The starting design is a 92-residue helical minibinder that lays its second and third helices against a bacterial nucleotidyltransferase domain-containing protein.

Target sequence: MTFQEIKELSVKIIHEEFAAAGISIKQIILFGSQSRGDAGPDSDWDFLVCVKDELSFPDKAIISAKIQTLLAEKLISADVIIKSEAKLNEERDNVGFITYYALKDGIAV

Starting binder: EEEEEEEEEEVKEEIKELVEDVIDLIRDVIRDVGGDIDDEELDEIISTVEDIVKEIENIALDTLKEKGPKEAIKIAKIALSKIKNFFEKYLQ

Structure prediction before any mutation:
């Protein structure tokens, strides 16, 4: 699969699974090596999914795991990270958080 | 037909072994954190893992039917590796 095909499939699956869970997505950001264009053949895909309200730990874990497993079925190794708008705003200027790098180098998808 | 049932049971057994490894990792991480996790939080973590494992098993068995046992096991390994990473970060 090409870069564009993997990206489009991943975004499709993310939307489908969040919709099935009844959770609205505010934005999906592709970040990491795939967004910078320096990915190798075995590089992971990193997606940050912005939601309006903070989800509970179990809700985040279950939906992330399901999406990551569905992508693994296509041999796509991906991390799906979920952040509320409040968490994004709190973290955006702190280099210790993934949010900083996602907002700096990421691509809205 | 009888060969398909043996393949399905082989995939289920492999998944079970991988799940046991994930549970052992989680228990080891919890032990290293010490007494910072109460019984209610521990129960929530275990229940979440069980729900996730059920989803992974369903997907892997669907993959077995469509693509065969090698692919089903590979998918389970990738998915469980991602769960290990998630709980490692959450617990530490």
């Amino acid at each position: 699969m090409t870069f564009q095909e993997i990206k489009e499939l991943s975004v499709k699956i993310i939307h489908e699974e969040f919709a099935a869970a009844g959770i609205s997505i505010k934005q999906i950001i592709l970040f990491g090596s795939q967004s910078r264009g320096d990915a190798g053949p075995d590089s992971d895909w990193d997606f940050l999914v912005c939601v309006k309200d903070e989800l509970s730990f179990p809700d985040k874990a279950i939906i992330s795991a399901k999406i990551q497993t569905l992508l693994a079925e296509k041999l796509i190794s991906a991390d799906v990270i979920i952040k509320s708008e409040a968490k994004l705003n709190e973290e955006r200027d702190n280099v210790g958080f993934i949010t900083y790098y996602a907002l700096k180098d990421g691509i809205a998808v | 037909e009888e060969e398909e049932e043996e393949e399905e049971e082989e995939v289920k057994e492999e998944i079970k072994e991988l799940v046991e490894d994930v549970i052992d990792l989680i228990r080891d991480v919890i032990r290293d954190v010490g007494g910072d996790i109460d019984d209610e939080e521990l129960d929530e973590i275990i229940s979440t893992v069980e729900d996730i494992v059920k989803e992974i098993e369903n997907i892997a068995l669907d993959t077995l039917k469509e693509k065969g046992p090698k692919e089903a096991i590979k998918i389970a390994k990738i998915a469980l590796s991602k769960i290990k990473n998630f709980f490692e970060k959450y617990l530490q």

Most contacts fall on the target helix running from Phe57 to Glu73, while binder Lys82 reaches across to target Asp44 and Asp79. Every structure and outcome here comes from computation, not measurement. Each mutant is compared with the parent sequence, meaning the best design up to that point.

## Mutant 1: position 86

Changing binder phenylalanine 86 to isoleucine is predicted to be strongly beneficial. From helix 3, the phenylalanine touches target Phe57 and Ala61, whereas isoleucine sits against Ala61, Ser64 and Ala65. A compact, branched side chain probably fits these small residues better. Binder Lys89 also gains contact with target Ile81, and binder Tyr90 with target Lys60 and Ala61. This becomes the parent sequence.

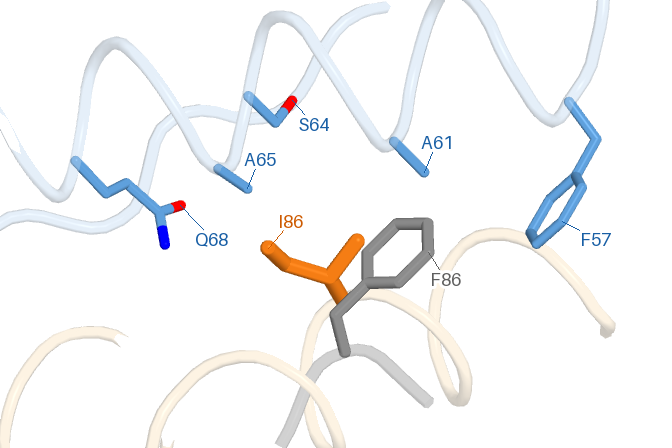
Phenylalanine 86 (old side chain, gray) to isoleucine (new, orange), with target Phe57, Ala61, Ser64, Ala65 and Gln68 in blue. Here and below, any dashes link polar atoms that lie close in one sampled model; the discussion ignores those that don't recur across predictions.

## Mutant 2: position 45

Isoleucine 45 to phenylalanine, in helix 2, is predicted to be neutral. Isoleucine only grazes target Phe57, while the ring covers Phe57, Pro58, Ala61 and Ile62. However, the binder repositions, and its Glu44 and Thr48 lose contacts on that same patch, so gains and losses may cancel. Ile45 stays.

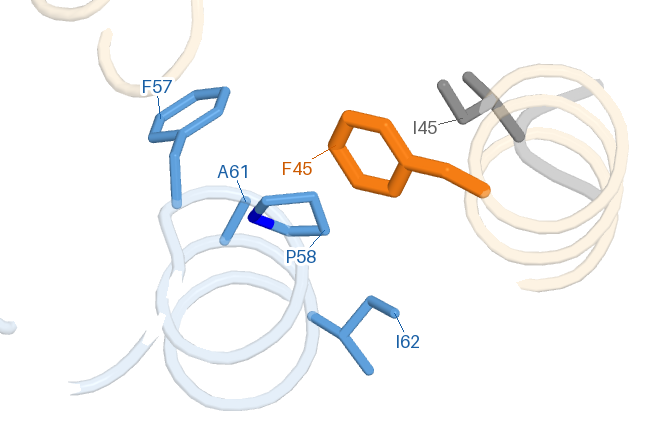
Isoleucine 45 to phenylalanine by target Phe57, Pro58, Ala61 and Ile62, with the old binder overlaid on the new pose.

## Mutant 3: position 44

With glutamate 44 changed to arginine, the design is predicted to bind far worse. This helix 2 glutamate rests on target Pro58, which arginine hardly reaches. More distant contacts go too, including the hydrogen bond from binder Thr63 to target Glu73, suggesting that the helix seats less well.

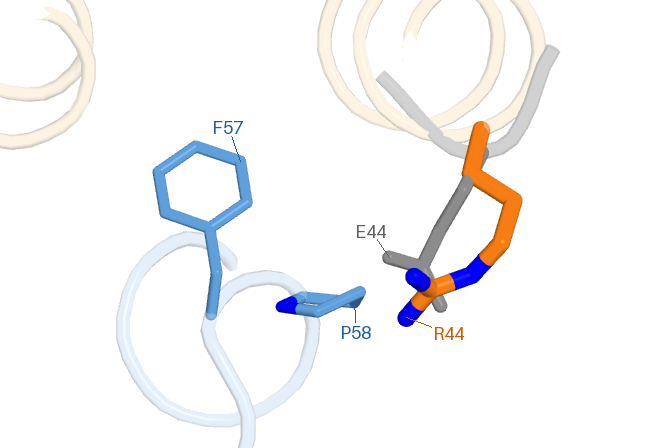
Glutamate 44 to arginine, with target Phe57 and Pro58.

## Mutant 4: position 90

Tyrosine 90 to tryptophan is computed to be highly unfavorable. Near the end of helix 3, tyrosine lies against target Phe57, Lys60 and Ala61 and hydrogen bonds to Ser64 and the Ile82 backbone. Tryptophan retains only Phe57. The larger ring has no hydroxyl and apparently cannot reproduce that polar fit.

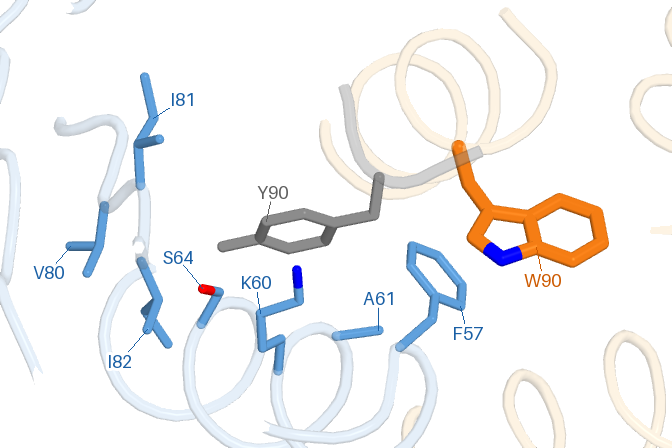
Tyrosine 90 to tryptophan among target Phe57, Lys60, Ala61, Ser64 and Ile82.

## Mutant 5: position 89

Lysine 89 to isoleucine is predicted to be beneficial. Lysine at this helix 3 site touches target Ile81, and isoleucine reaches both Ile81 and Ile98. These nonpolar partners plausibly prefer a hydrocarbon side chain to a charged one. Elsewhere, binder Asn85 gains a hydrogen bond to target Asp79, though hydrogen bonds to target Glu73 are lost. Ile89 is carried forward.

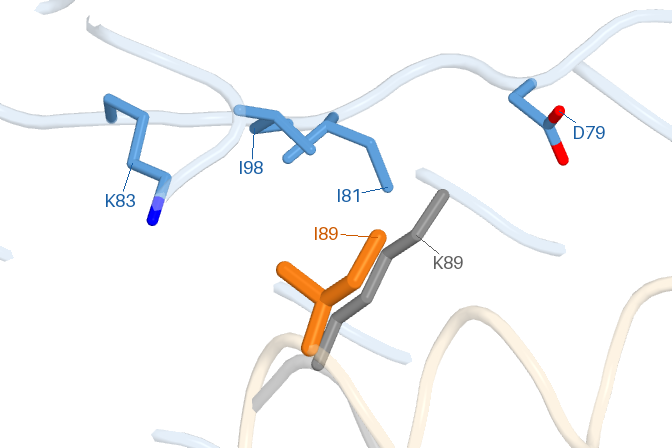
Lysine 89 to isoleucine near target Asp79, Ile81, Lys83 and Ile98.

## Mutant 6: positions 4, 49, 59 and 75

Together, glutamate 4 to aspartate, valine 49 to leucine, isoleucine 59 to threonine and isoleucine 75 to valine are computed to be favorable. Positions 4 (helix 1) and 49 (helix 2) have no consistent target contact before or after. The smaller Thr59 still touches target Thr69 and Glu73, and binder Val75 still touches target Ala72 and Glu73. Binder Ile78 and Lys82 pick up target Leu75 and Gln68, respectively. No single substitution can take the credit, and all four enter the parent sequence.

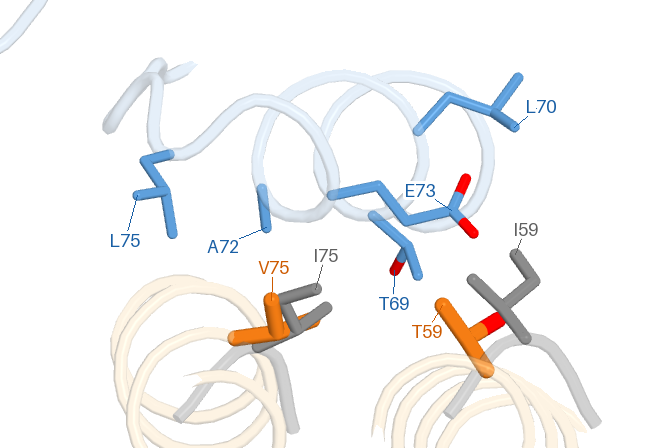
Isoleucine 75 to valine and isoleucine 59 to threonine, with target Thr69, Leu70, Ala72, Glu73 and Leu75.

## Mutant 7: position 44

In the updated parent sequence, glutamate 44 to arginine is predicted to be strongly deleterious. Arginine gives up target Pro58 and finds no lasting partner, while binder Ile45 and Thr48 leave target Phe57. The penalty thus appears in two backgrounds, although the glutamate has no salt bridge to the target that would explain its size.

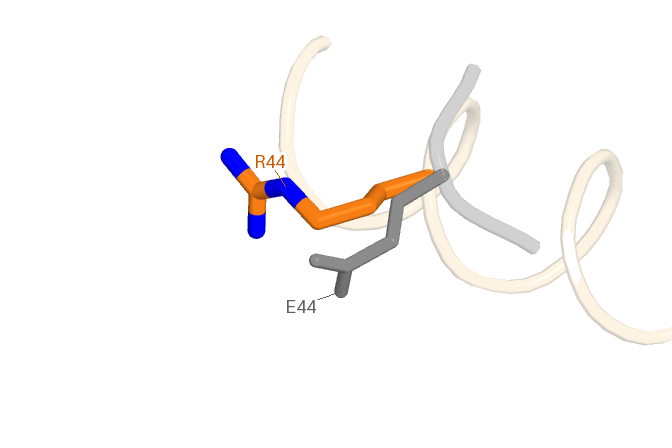
Glutamate 44 to arginine, with the old binder overlaid on the new pose and no target residue near enough to draw.

## Mutant 8: position 71

Glutamate 71 to arginine leaves predicted binding about the same. Both side chains reach from helix 3 to target Leu75, and arginine adds a hydrogen bond to the target's Glu73 backbone. Binder Ile56 meanwhile loses target Thr69, possibly offsetting the gain. The parent sequence keeps glutamate.

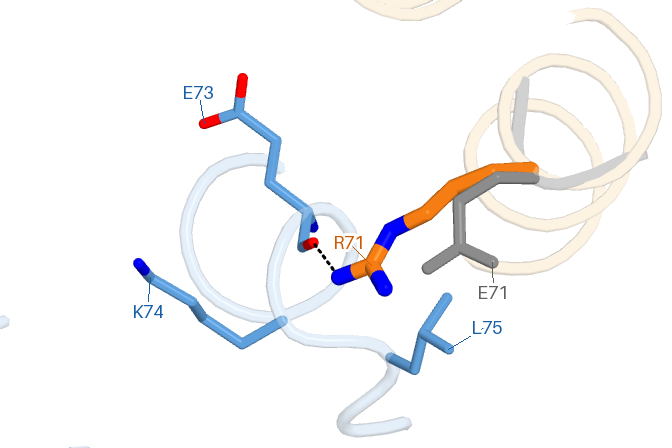
Glutamate 71 to arginine beside target Glu73, Lys74 and Leu75.

## Mutant 9: position 56

The isoleucine 56 to methionine mutant is predicted to bind worse. Isoleucine in helix 2 rests against target Thr69, but methionine merely brushes Ala65 and Thr69. Binder Ala79 also loses its contact with that threonine. A short, branched side chain may support this close packing better than a flexible one.

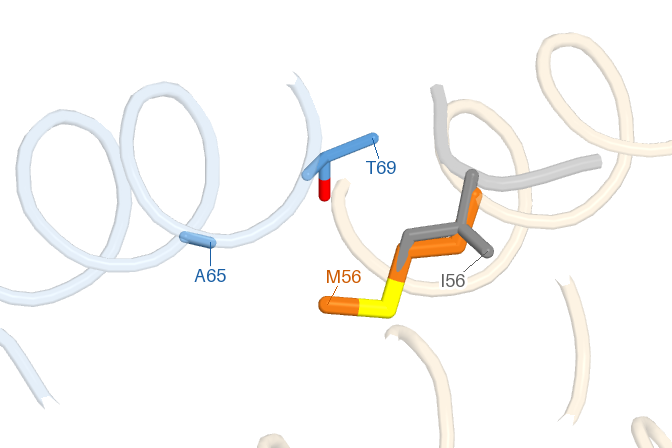
Isoleucine 56 to methionine, with target Ala65 and Thr69.

## Mutant 10: position 85

Asparagine 85 to arginine, in helix 3, is computed to be neutral. A hydrogen bond to target Asp79 gives way to salt bridges with target Asp46 and Asp79. The charges match, but the cost of ordering and desolvating a long side chain may absorb the benefit. Asn85 remains.

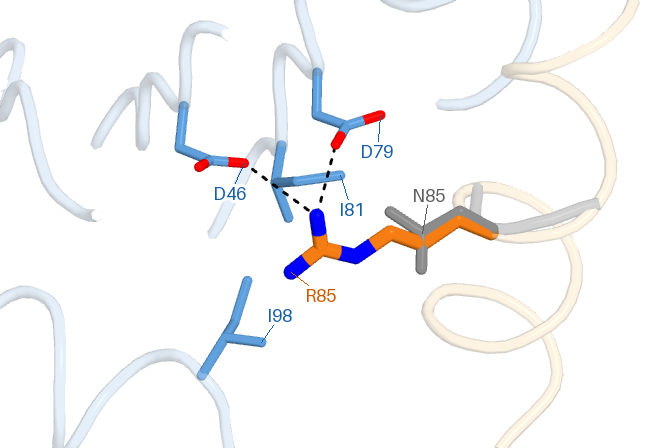
Asparagine 85 to arginine near target Asp46, Asp79, Ile81 and Ile98.

## Mutant 11: positions 48, 78, 86 and 87

Combining threonine 48 to isoleucine, isoleucine 78 to asparagine, isoleucine 86 to phenylalanine and phenylalanine 87 to leucine is predicted to be highly deleterious. Position 48 loses target Phe57 and Pro58, and position 78 loses target Ala72 and Leu75. Binder Phe86 trades target Ser64, Ala65 and Gln68 for Phe57 and Lys60, while binder Leu87 still touches target Phe57. The whole binder moves, and the blame cannot be assigned to one substitution.

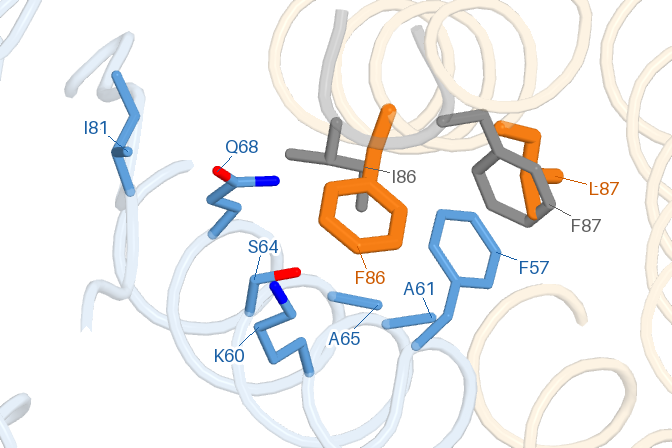
Isoleucine 86 to phenylalanine and phenylalanine 87 to leucine, with target Phe57, Lys60, Ala61, Ser64, Ala65 and Gln68.

## Mutant 12: position 83

Isoleucine 83 to aspartate is predicted to make little difference. The helix 3 isoleucine scarcely meets target Ala65, while aspartate contacts it and hydrogen bonds to target Gln68. That bond may compensate for bringing a charge into the interface. The substitution is not kept.

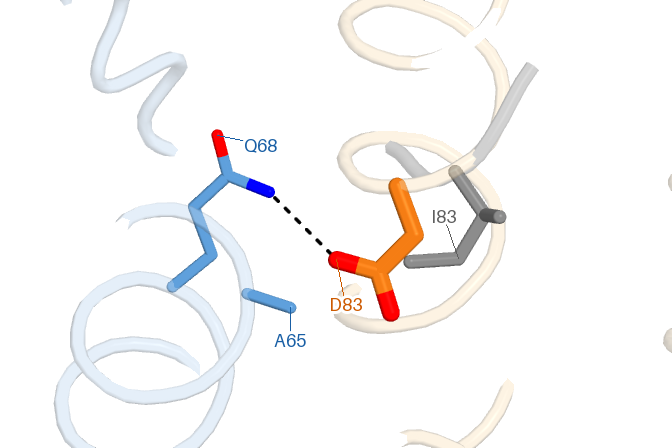
Isoleucine 83 to aspartate beside target Ala65 and Gln68.

## Mutant 13: position 71

Changing glutamate 71 to leucine is computed to be neutral. Leucine touches target Leu75 just as glutamate does. Acidic, basic and nonpolar residues all fare alike here, suggesting that this contact is not selective, and Glu71 stays.

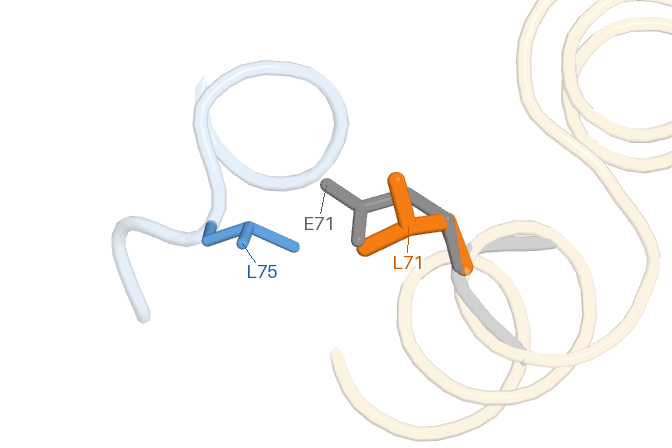
Glutamate 71 to leucine next to target Leu75.

## Mutant 14: position 90

Tyrosine 90 to glutamate is computed to be unfavorable. Glutamate keeps target Phe57 and Lys60, forming a salt bridge with the latter, but loses both hydrogen bonds and the packing against target Ala61, Ile81 and Ile82. Taken with the tryptophan mutant, this suggests that the site prefers a ring and a well-placed hydroxyl together.

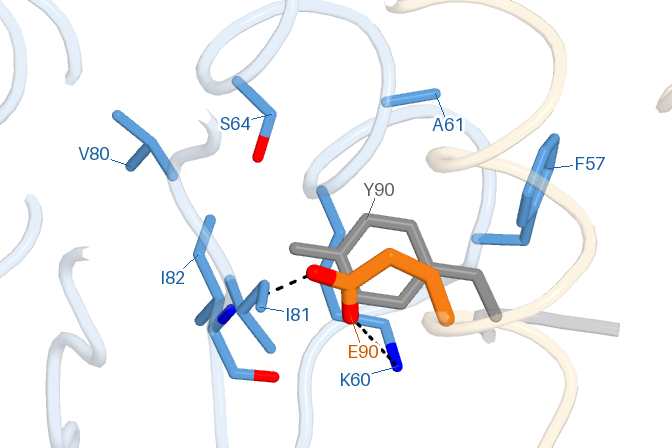
Tyrosine 90 to glutamate among target Phe57, Lys60, Ala61, Ser64, Ile81 and Ile82.

## Mutant 15: position 92

For glutamine 92 to asparagine, the prediction is neutral. The binder's terminal glutamine touches target Phe97, and the shorter amide has no stable contact. This interaction at the chain end probably contributes little. The parent sequence is unchanged.

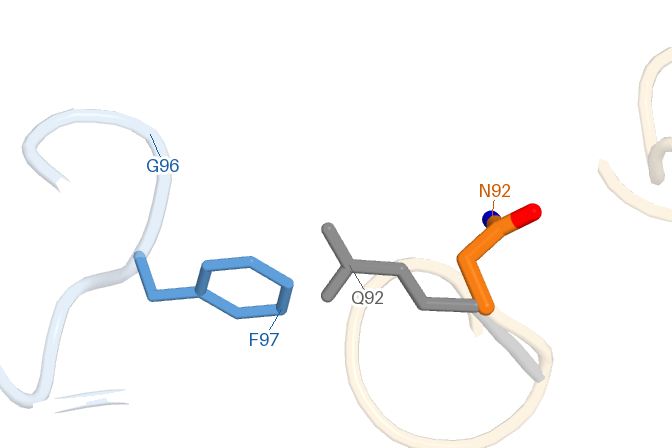
Glutamine 92 to asparagine, with target Gly96 and Phe97.

## Mutant 16: position 48

The threonine 48 to alanine mutant is predicted to bind much worse. From helix 2, threonine spans target Phe57, Pro58 and Ile62, whereas alanine only skims Ile62. Binder Tyr90 also loses target Ile81. Alanine seems too small to fill this patch, a reminder that a polar residue can matter for its shape.

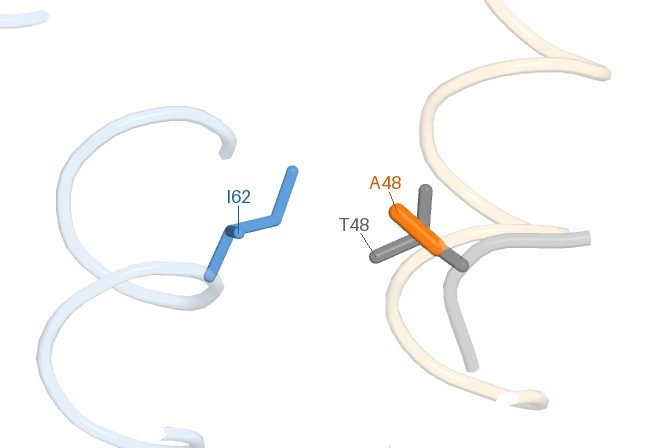
Threonine 48 to alanine by target Ile62, with the old binder overlaid on the new pose.

## Mutant 17: positions 44, 59, 83 and 92

Glutamate 44 to leucine, threonine 59 to leucine, isoleucine 83 to phenylalanine and glutamine 92 to tryptophan are jointly computed to be very unfavorable. Positions 44, 59 and 92 lose target Pro58, Thr69 and Phe97, respectively, although binder Phe83 makes fuller contact with target Ala65. Other helix 2 residues lose target Phe57 and Ala61. The added bulk may disturb the fit, but the individual effects cannot be separated.

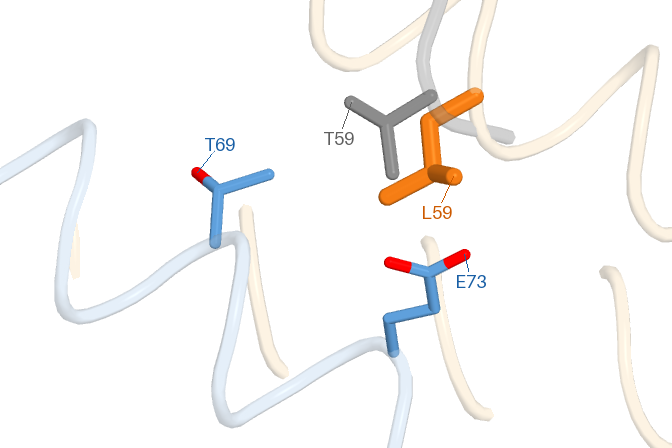
Threonine 59 to leucine, with target Thr69 and Glu73.

## Mutant 18: position 78

Isoleucine 78 to leucine is predicted to be neutral. Either isomer reaches from helix 3 to target Ala72, Leu75 and Ser77, so nonpolar volume probably matters more than branching here. Ile78 is retained.

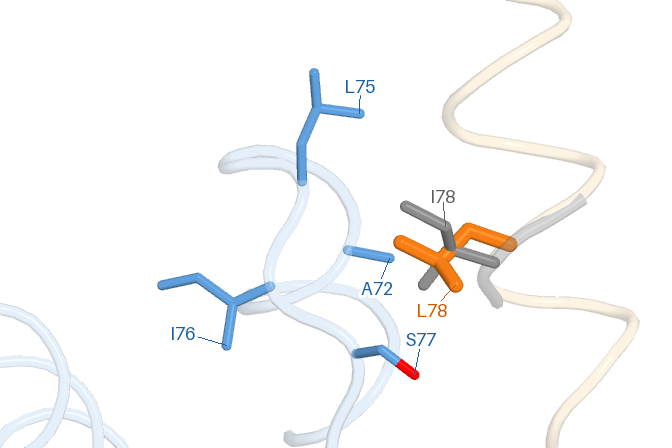
Isoleucine 78 to leucine near target Ala72, Leu75, Ile76 and Ser77.

## Mutant 19: position 82

Lysine 82 to tyrosine is predicted to be severely deleterious. This helix 3 lysine forms salt bridges with target Asp44 and Asp79, hydrogen bonds to Ser77 and lies against Gln68 and Ala78. Tyrosine touches only target Ala65, and the binder changes position. An uncharged ring presumably cannot replace the ammonium group at this acidic site.

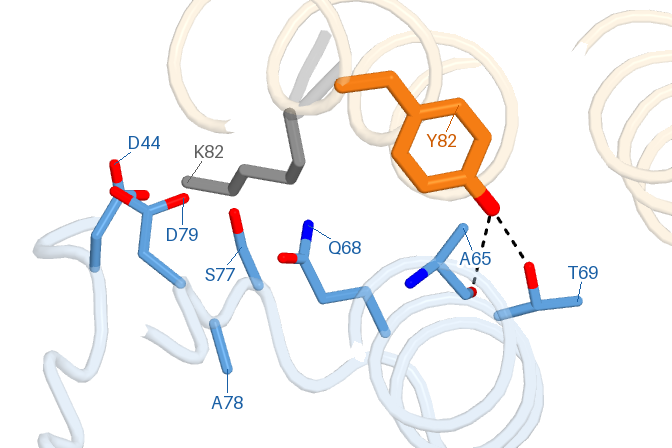
Lysine 82 to tyrosine, with target Asp44, Ala65, Gln68, Ser77, Ala78 and Asp79.

## The resulting design

The best design overall is mutant 6, which is predicted to bind far better than the starting design, with a confidently modelled interface. It carries phenylalanine 86 to isoleucine, lysine 89 to isoleucine, glutamate 4 to aspartate, valine 49 to leucine, isoleucine 59 to threonine and isoleucine 75 to valine.

Final binder: EEEDEEEEEEVKEEIKELVEDVIDLIRDVIRDVGGDIDDEELDEIISTLEDIVKEIENTALDTLKEKGPKEAIKVAKIALSKIKNIFEIYLQ

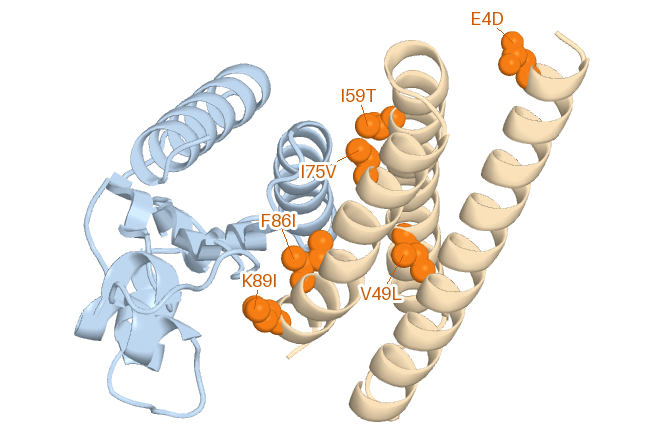
The final complex, with the target pale blue, the binder pale orange and side chains that differ from the start as orange spheres.

On binder helix 3, the predictions favor lysine at 82 for target Asp44 and Asp79, and tyrosine at 90 to cover target Phe57 while hydrogen bonding to Ser64 and the Ile82 backbone. They also favor compact hydrophobic side chains: isoleucine at 86 over target Ala61, Ser64 and Ala65, and isoleucine at 89 against target Ile81. On helix 2, they favor keeping Glu44 and Thr48 around target Pro58, and the branched Ile56 against target Thr69.

Binder positions 45, 71, 78, 83, 85 and 92 tolerate the single substitutions tried, but extra hydrogen bonds or salt bridges among them bring no clear predicted gain. The computed results argue against arginine at 44, alanine at 48, methionine at 56, tyrosine at 82, phenylalanine at 86, and exchanging the tyrosine at 90 for a larger ring or an acid.